# Shaping a minibinder against a Bacillaceae exonuclease domain-containing protein

The site on this target, an exonuclease domain-containing protein from Bacillaceae, poses a problem of mixed chemistry. Helices bearing leucine and valine lie beside a largely polar loop and several charged side chains. A binder must cover nonpolar surface while leaving polar groups with either water or a hydrogen-bonding partner.

The target sequence, possibly one domain of the protein, is: MSQSFVVIDLETTGNSPDQGAKMIQIGAVKVEGCTITDRFSTFVDPGCSIPPFITELTGITDKDVEGAPVFREIATDLLAFMEGSSLVAHNVPFDKGFLEAQLETEGLRLPKCCQFDTVELSRVLLPTQESYKLSELSSSLDMDHDRPHRADSDAEITAELFIKLLHKLERLPLVTLQSLEQVAKGLKSDWDVLTRPLIQKKMDESRRRRKRI

The starting design, a 72-residue minibinder, is: MSLKKKAASKELDKVTKRFEKKSDSMSEDEYEYYSTILEVQKFLIINFFYYDDDDDDDDEETEKDYIDFFEV

Co-folded model of the target and the binder:
């Protein structure tokens, strides 16, 4: 059975929901196995002015969110898009924290799900990178898009990065995958969810070779 | 020293030096997390290259596979 992932990127009015920052754009990309299969994108009316430095960084203005839905109006559609999938993000605590905070204000909650942080995955599988910022990783991997710092574009880039990381993981030898599963228990991502199917696949391939004389 | 072991030693040195360069500026939680990352990186590098020593194949092909795997 193929695994299902939803890659999330958020643009916000600030760094922390605890200090009153709100989402202004949601980008989400569904990955099934190693293939992008669906997309969800929306501006969100934060109910407040967008700070000028956020507009400078993202290009998102008060006019862009004028007439956009408030989070309440899209929350259940977003949860339906994410249903049955693991969460993927570039720095999961940031995106997950905003999702949890704003869902809670609506009397909703993010269901328990496995999570994968592409910063963490990249640090492990691409250890020689100079930087793990998304824009610098995408440049280094020849994945540059025309509109950085937009949630739909960054979610797509993060999905492409995630797929490349999955392919690198698949190339590891069986014994290495078995050991990685053990040593990665101290990390934040659910590494065993990725390694276990690969270990089984390689064990099955090894048995078929022995049965062929 | 074989090319496989030389390549692995080079990568171990890089990840260790990068951690050490920033370790003095880390909080206690950051230090614990990034030292765990370093341990996983070292383990992966060692296991990827040292477990294949039983098959003493062409060192040039092994070095190319290492470079292709870890470089972008």

Every structure and effect described here comes from computational prediction, not measurement. Each design adds script-chosen mutations to the incumbent, the best binder so far, and is compared with it.

## 1. V40Y and Q41I

V40Y and Q41I are predicted to leave the binder holding the target far less tightly. In the starting binder's second helix, V40 rests against target V124, V183 and L187, while Q41 hydrogen-bonds to the backbone of target R123 and touches P127. The variant cannot be placed reliably. Tyrosine may be too bulky and isoleucine cannot make that hydrogen bond, but their effects are not separable.

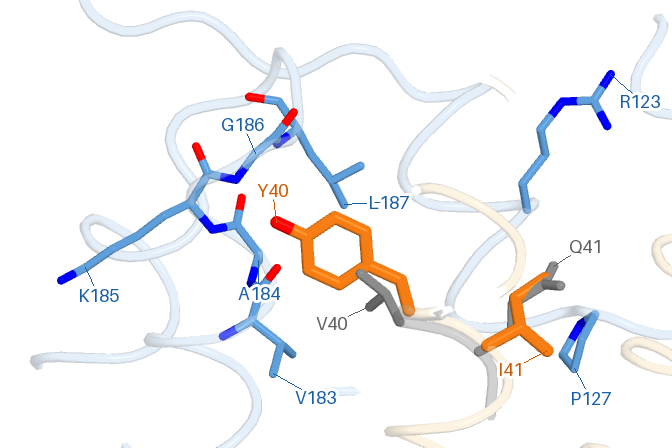
V40Y and Q41I are overlaid on the earlier pose near target R123, P127 and V183, with old side chains gray, new ones orange and target residues blue. Dashes in these pictures mark polar contacts in a single prediction; the discussion ignores those that don't recur across predictions.

## 2. R18Y and Y33V

In the R18Y and Y33V variant, the modelled association is far weaker than in the incumbent. Binder R18 originally pairs with target E130 and hydrogen-bonds to the Q129 backbone; binder Y33 hydrogen-bonds to target E120 and lies against K188. No dependable pose emerges, plausibly because tyrosine lacks arginine's charge and valine lacks tyrosine's reach and hydroxyl.

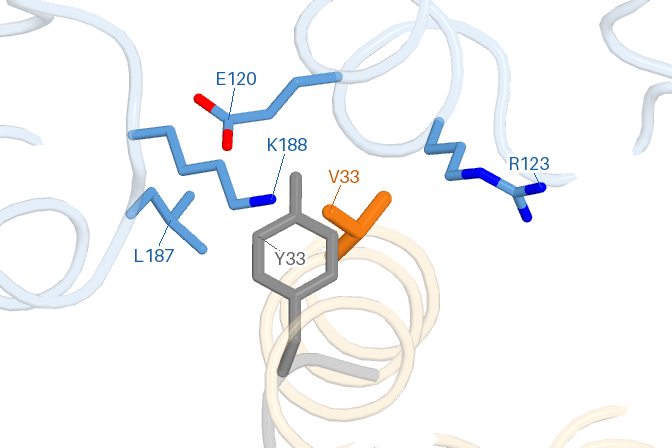
Y33V is overlaid on the earlier pose beside target E120 and K188.

## 3. I37Y and F43Y

Once I37Y and F43Y are introduced, the design is expected to become a much weaker binder. Binder I37 covers target L187, and binder F43 covers target S179 and V183. Added bulk and hydroxyls may suit this mostly nonpolar surface poorly, although the variant's placement is too uncertain to tell.

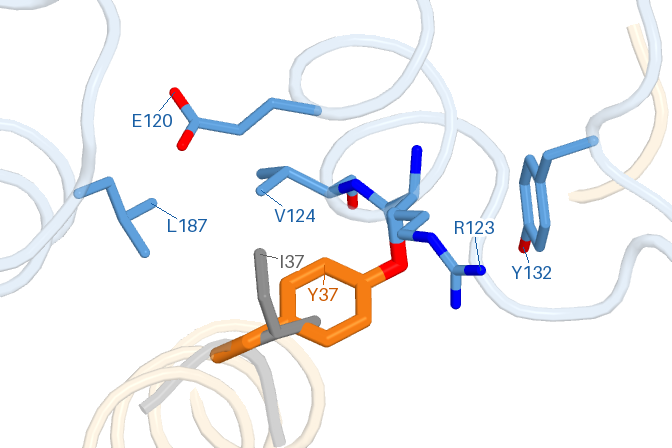
I37Y is shown with target R123, V124 and L187.

## 4. E11A and F70L

With E11A and F70L, predicted binding improves greatly. Binder position 11 only grazes target T128 before and after, while position 70 trades packing against target P127 for a glancing contact with T128. The gains lie elsewhere: binder K14 now touches target T128 and hydrogen-bonds to its backbone, and binder V15 meets target P127. Smaller side chains may let the first helix settle against this loop. Both mutations are carried forward in the new incumbent.

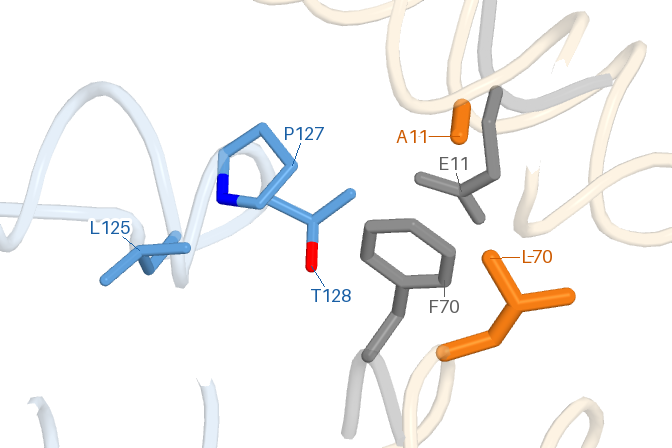
F70L and E11A are shown with target L125, P127 and T128.

## 5. N47S and F69I

N47S and F69I are computed to leave the binder attached about as tightly as before. Binder S47 sits more fully against target T176 than asparagine does. Binder I69 only brushes target K168, giving up F69's backbone hydrogen bond there and its packing against L172, and binder F48 leaves target P173. These contacts seem dispensable or compensated, and the incumbent stays.

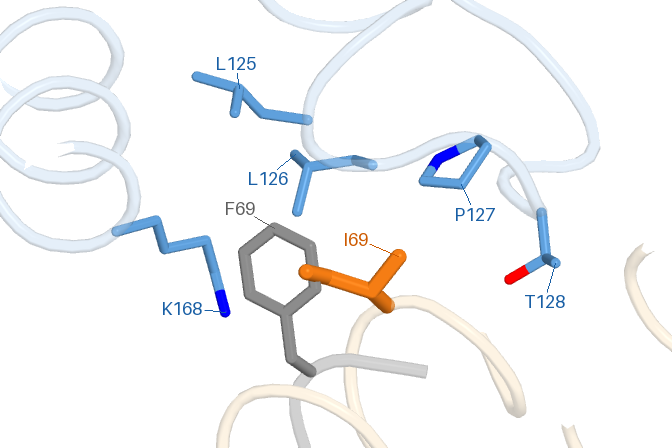
F69I appears near target L125 and K168, with the old binder overlaid on the new pose.

## 6. A7R and I46L

In the A7R and I46L variant, predicted binding is about as strong as in the incumbent. Neither position steadily touches the target, before or after, which may explain the indifference. Binder F43 shifts from target V183 to T176, while binder R18 and F48 lose target Y132 and L172, respectively. Neither mutation is kept.

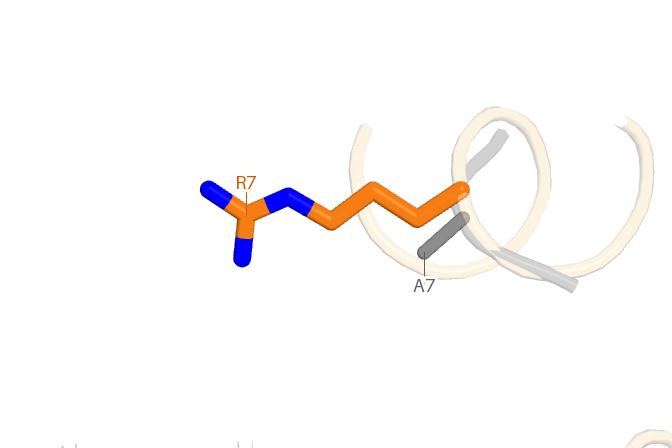
A7R is shown with no target residue near enough to draw.

## 7. Y33W and D65P

Once Y33W and D65P are introduced, the modelled binder becomes weaker. Binder W33 preserves tyrosine's hydrogen bond to target E120 and its packing against E120 and K188. Binder P65, however, loses the backbone hydrogen bond that D65 makes to target R171, and proline may distort the third helix. New contacts from binder I37 and N47 to target R123 and T176 apparently do not compensate.

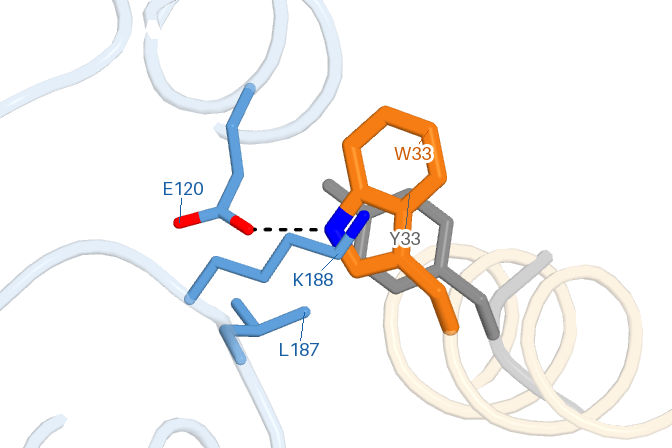
Y33W is shown with target E120, L187 and K188.

## 8. Y33R and F43L

With Y33R and F43L, computed binding weakens sharply. Binder R33 loses the hydrogen bond to target E120 and brings positive charge close to target K188. Binder L43 retains target S179 and V183, so repulsion is the likelier cause, though it is not isolated. Binder I37 also moves from target L187 to R123, and binder F48 leaves target L172.

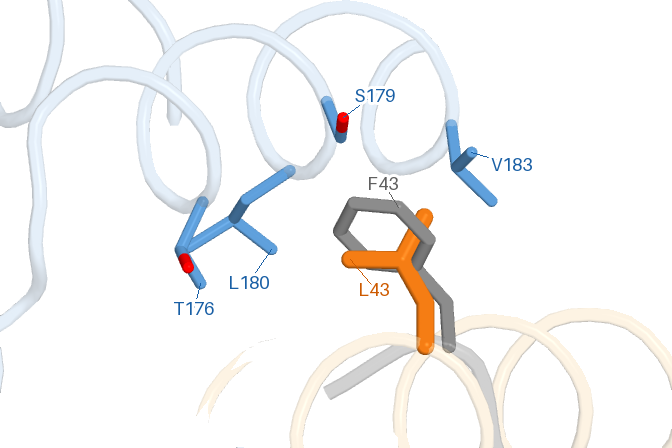
F43L is shown with target S179, L180 and V183.

## 9. R18S and F69W

R18S and F69W are expected to leave the binder's grip roughly unchanged. Serine forfeits binder R18's hydrogen bonds to target Y132 and the backbone of P127 and Q129. Binder W69 keeps phenylalanine's contacts, adds a hydrogen bond to the target K168 backbone and reaches R171. Loss and gain may cancel, or both may be small. The incumbent remains.

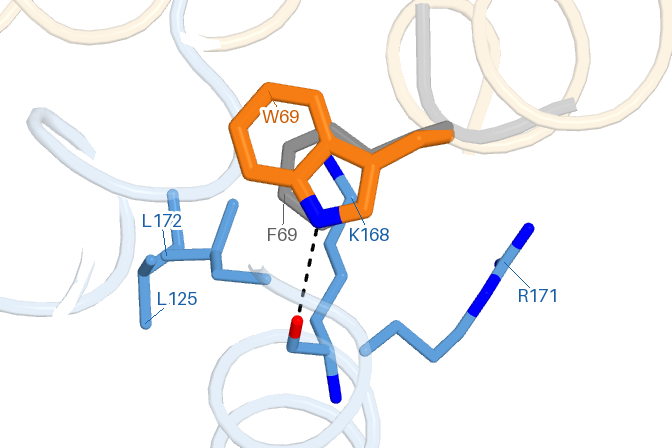
F69W is shown with target K168, R171 and L172.

## 10. V15L and Q41L

In the V15L and Q41L variant, the predicted interaction is far weaker than in the incumbent. Binder V15 and Q41 both lie against target P127, and Q41 also hydrogen-bonds to the target R123 backbone. The variant has no trustworthy pose. Losing that bond is a plausible cause, as in design 1, but crowding by binder L15 could contribute.

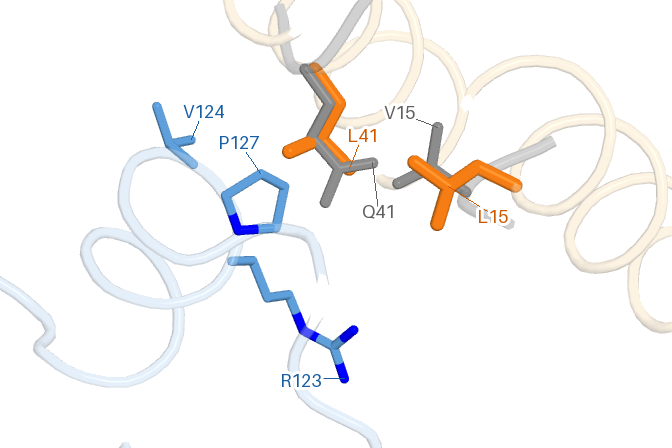
Q41L and V15L are shown with target R123, V124 and P127.

## 11. V40L and F43I

Once V40L and F43I are introduced, the design is predicted to become a tighter binder. Binder L40 keeps target V124 and V183 and extends to L180 and A184; binder I43 keeps target S179 and V183 and also reaches L180. Nearby, binder E39 and L44 gain target V183 and L125, and binder I37 exchanges target L187 for R123. Closer aliphatic packing seems to outweigh lost contacts with target Y132 and G186. Both mutations pass into the new incumbent.

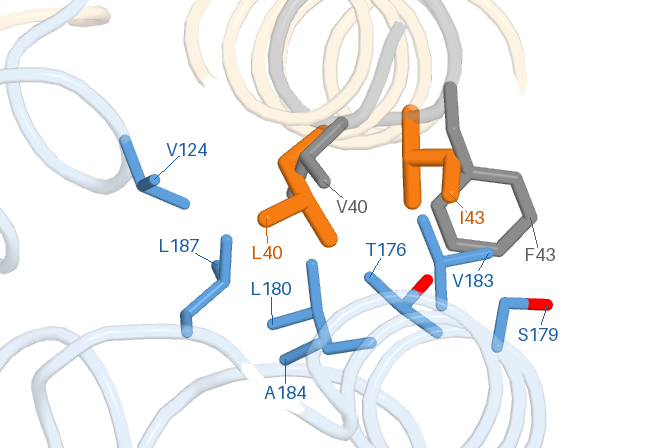
V40L and F43I are shown with target V124, L180, V183 and A184.

## 12. E39P and I45K

With E39P and I45K, modelled binding weakens severely. In the incumbent, E39 touches target V183 and I45 touches target P127; the variant finds no reliable placement. Proline could disrupt the binder's central helix, while lysine puts charge at a nonpolar contact.

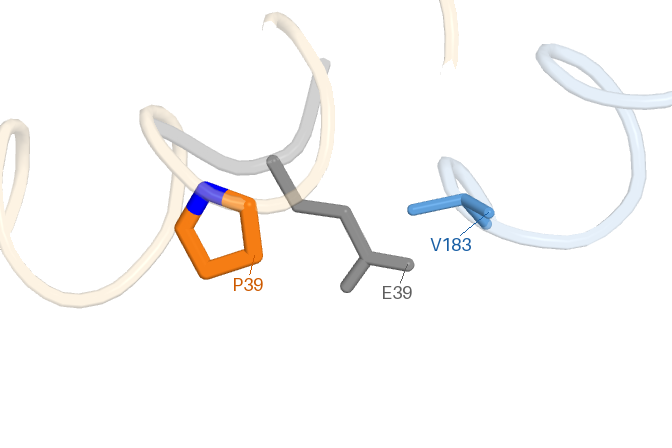
E39P is shown beside target V183.

## 13. I37L and L44I

I37L and L44I are predicted to leave the binder holding on about as tightly. Binder position 37 switches from target R123 to L187. Position 44 keeps target L172 and L180 but exchanges L125 for V124 and P127. Against target R123, binder Q41 gains packing as Y34 loses it. These isomeric swaps appear merely to redistribute contacts, and neither is retained.

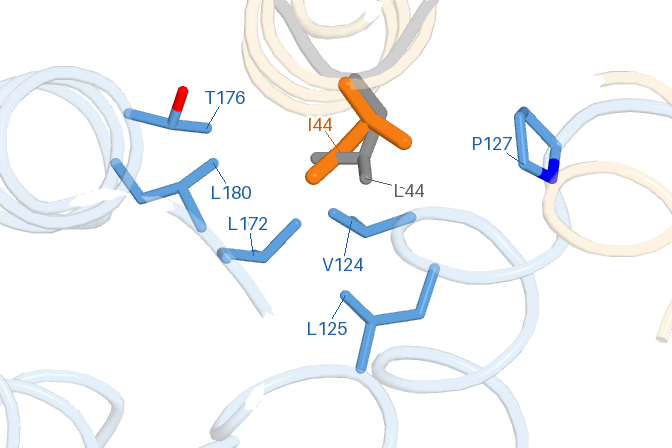
L44I is shown with target V124, L125, L172 and L180.

## 14. V15E and E71T

In the V15E and E71T variant, computed binding is much weaker than in the incumbent. Binder E15 only skims target P127, where valine packs. The shorter T71 loses binder E71's hydrogen bonds to target T128 and the Q129 backbone, and binder K14 also releases T128. Either mutation could loosen the hold on this loop.

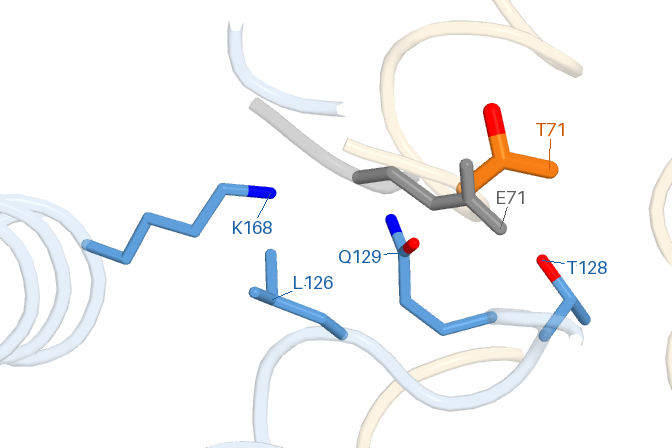
E71T is shown with target T128, Q129 and K168.

## 15. L40K and Q41L

Once L40K and Q41L are introduced, the design is expected to bind far more weakly. Lysine replaces a leucine nestled among target V124, L180, V183 and A184, and Q41L again removes the side chain that bonds to the target R123 backbone. With no credible pose, the costs of burying charge and losing that bond remain inferences.

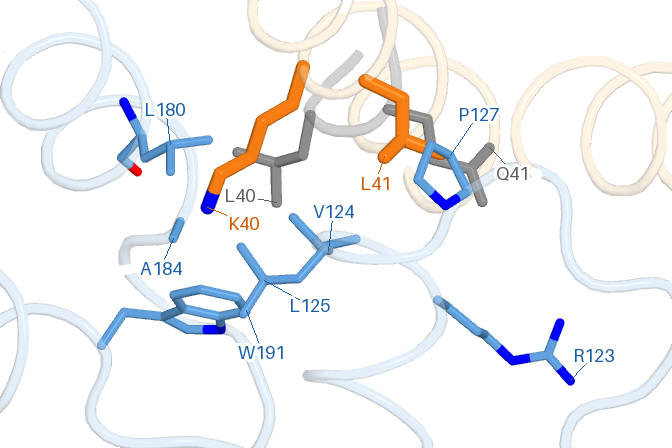
L40K and Q41L are overlaid on the earlier pose near target R123, V124 and L180.

## 16. T36S and L44I

With T36S and L44I, predicted binding holds roughly steady. Binder S36, lacking threonine's methyl, only grazes target V183 and L187, whereas T36 rests on L187. Binder I44 repeats its exchange of target L125 for V124 and P127, and binder I37 gains target V124. Both changes seem tolerated, but the incumbent stands.

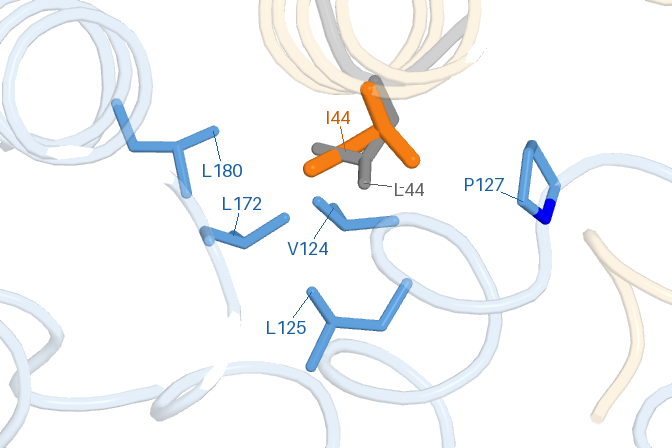
L44I is shown with target V124, L125, P127 and L180.

## What the target asks of a binder

The best binder overall is design 11, which carries E11A, V40L, F43I and F70L and is predicted to bind far better than the start, in a confidently modelled complex.

Its sequence is: MSLKKKAASKALDKVTKRFEKKSDSMSEDEYEYYSTILELQKILIINFFYYDDDDDDDDEETEKDYIDFLEV

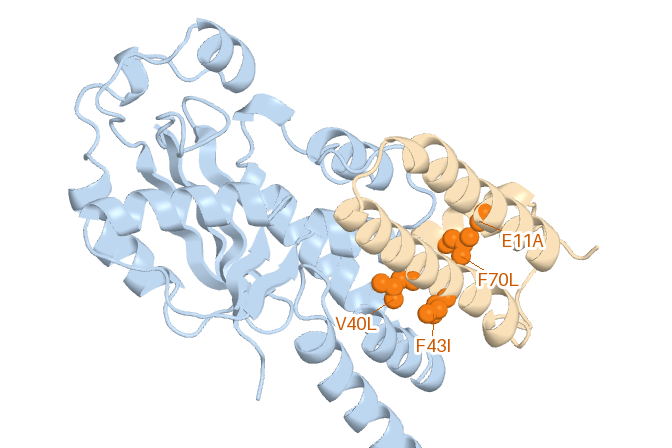
The final complex shows the target in pale blue and the binder in pale orange, with mutated side chains as orange spheres.

The predictions favor an aliphatic core on the binder's second helix, facing target V124, L180 and V183: leucine at 40 together with isoleucine at 43, and either isomer at 37 and 44. Beside this core they favor hydrogen bonds, from glutamine at 41 to the target R123 backbone and from tyrosine at 33 to target E120. Every design replacing either residue fares worse, though always alongside a second mutation.

At the target's P127 to E130 loop, the preferred binder offers nonpolar V15 and I45 and hydrogen-bonding K14 and E71, with the smaller A11 and L70 as a pair. Binder positions 18, 47 and 69 appear more forgiving. The predictions argue against charge at the nonpolar contacts made by 15, 40 and 45, positive charge beside target K188, tyrosine in the core and proline within the helices, although each warning rests on paired mutations.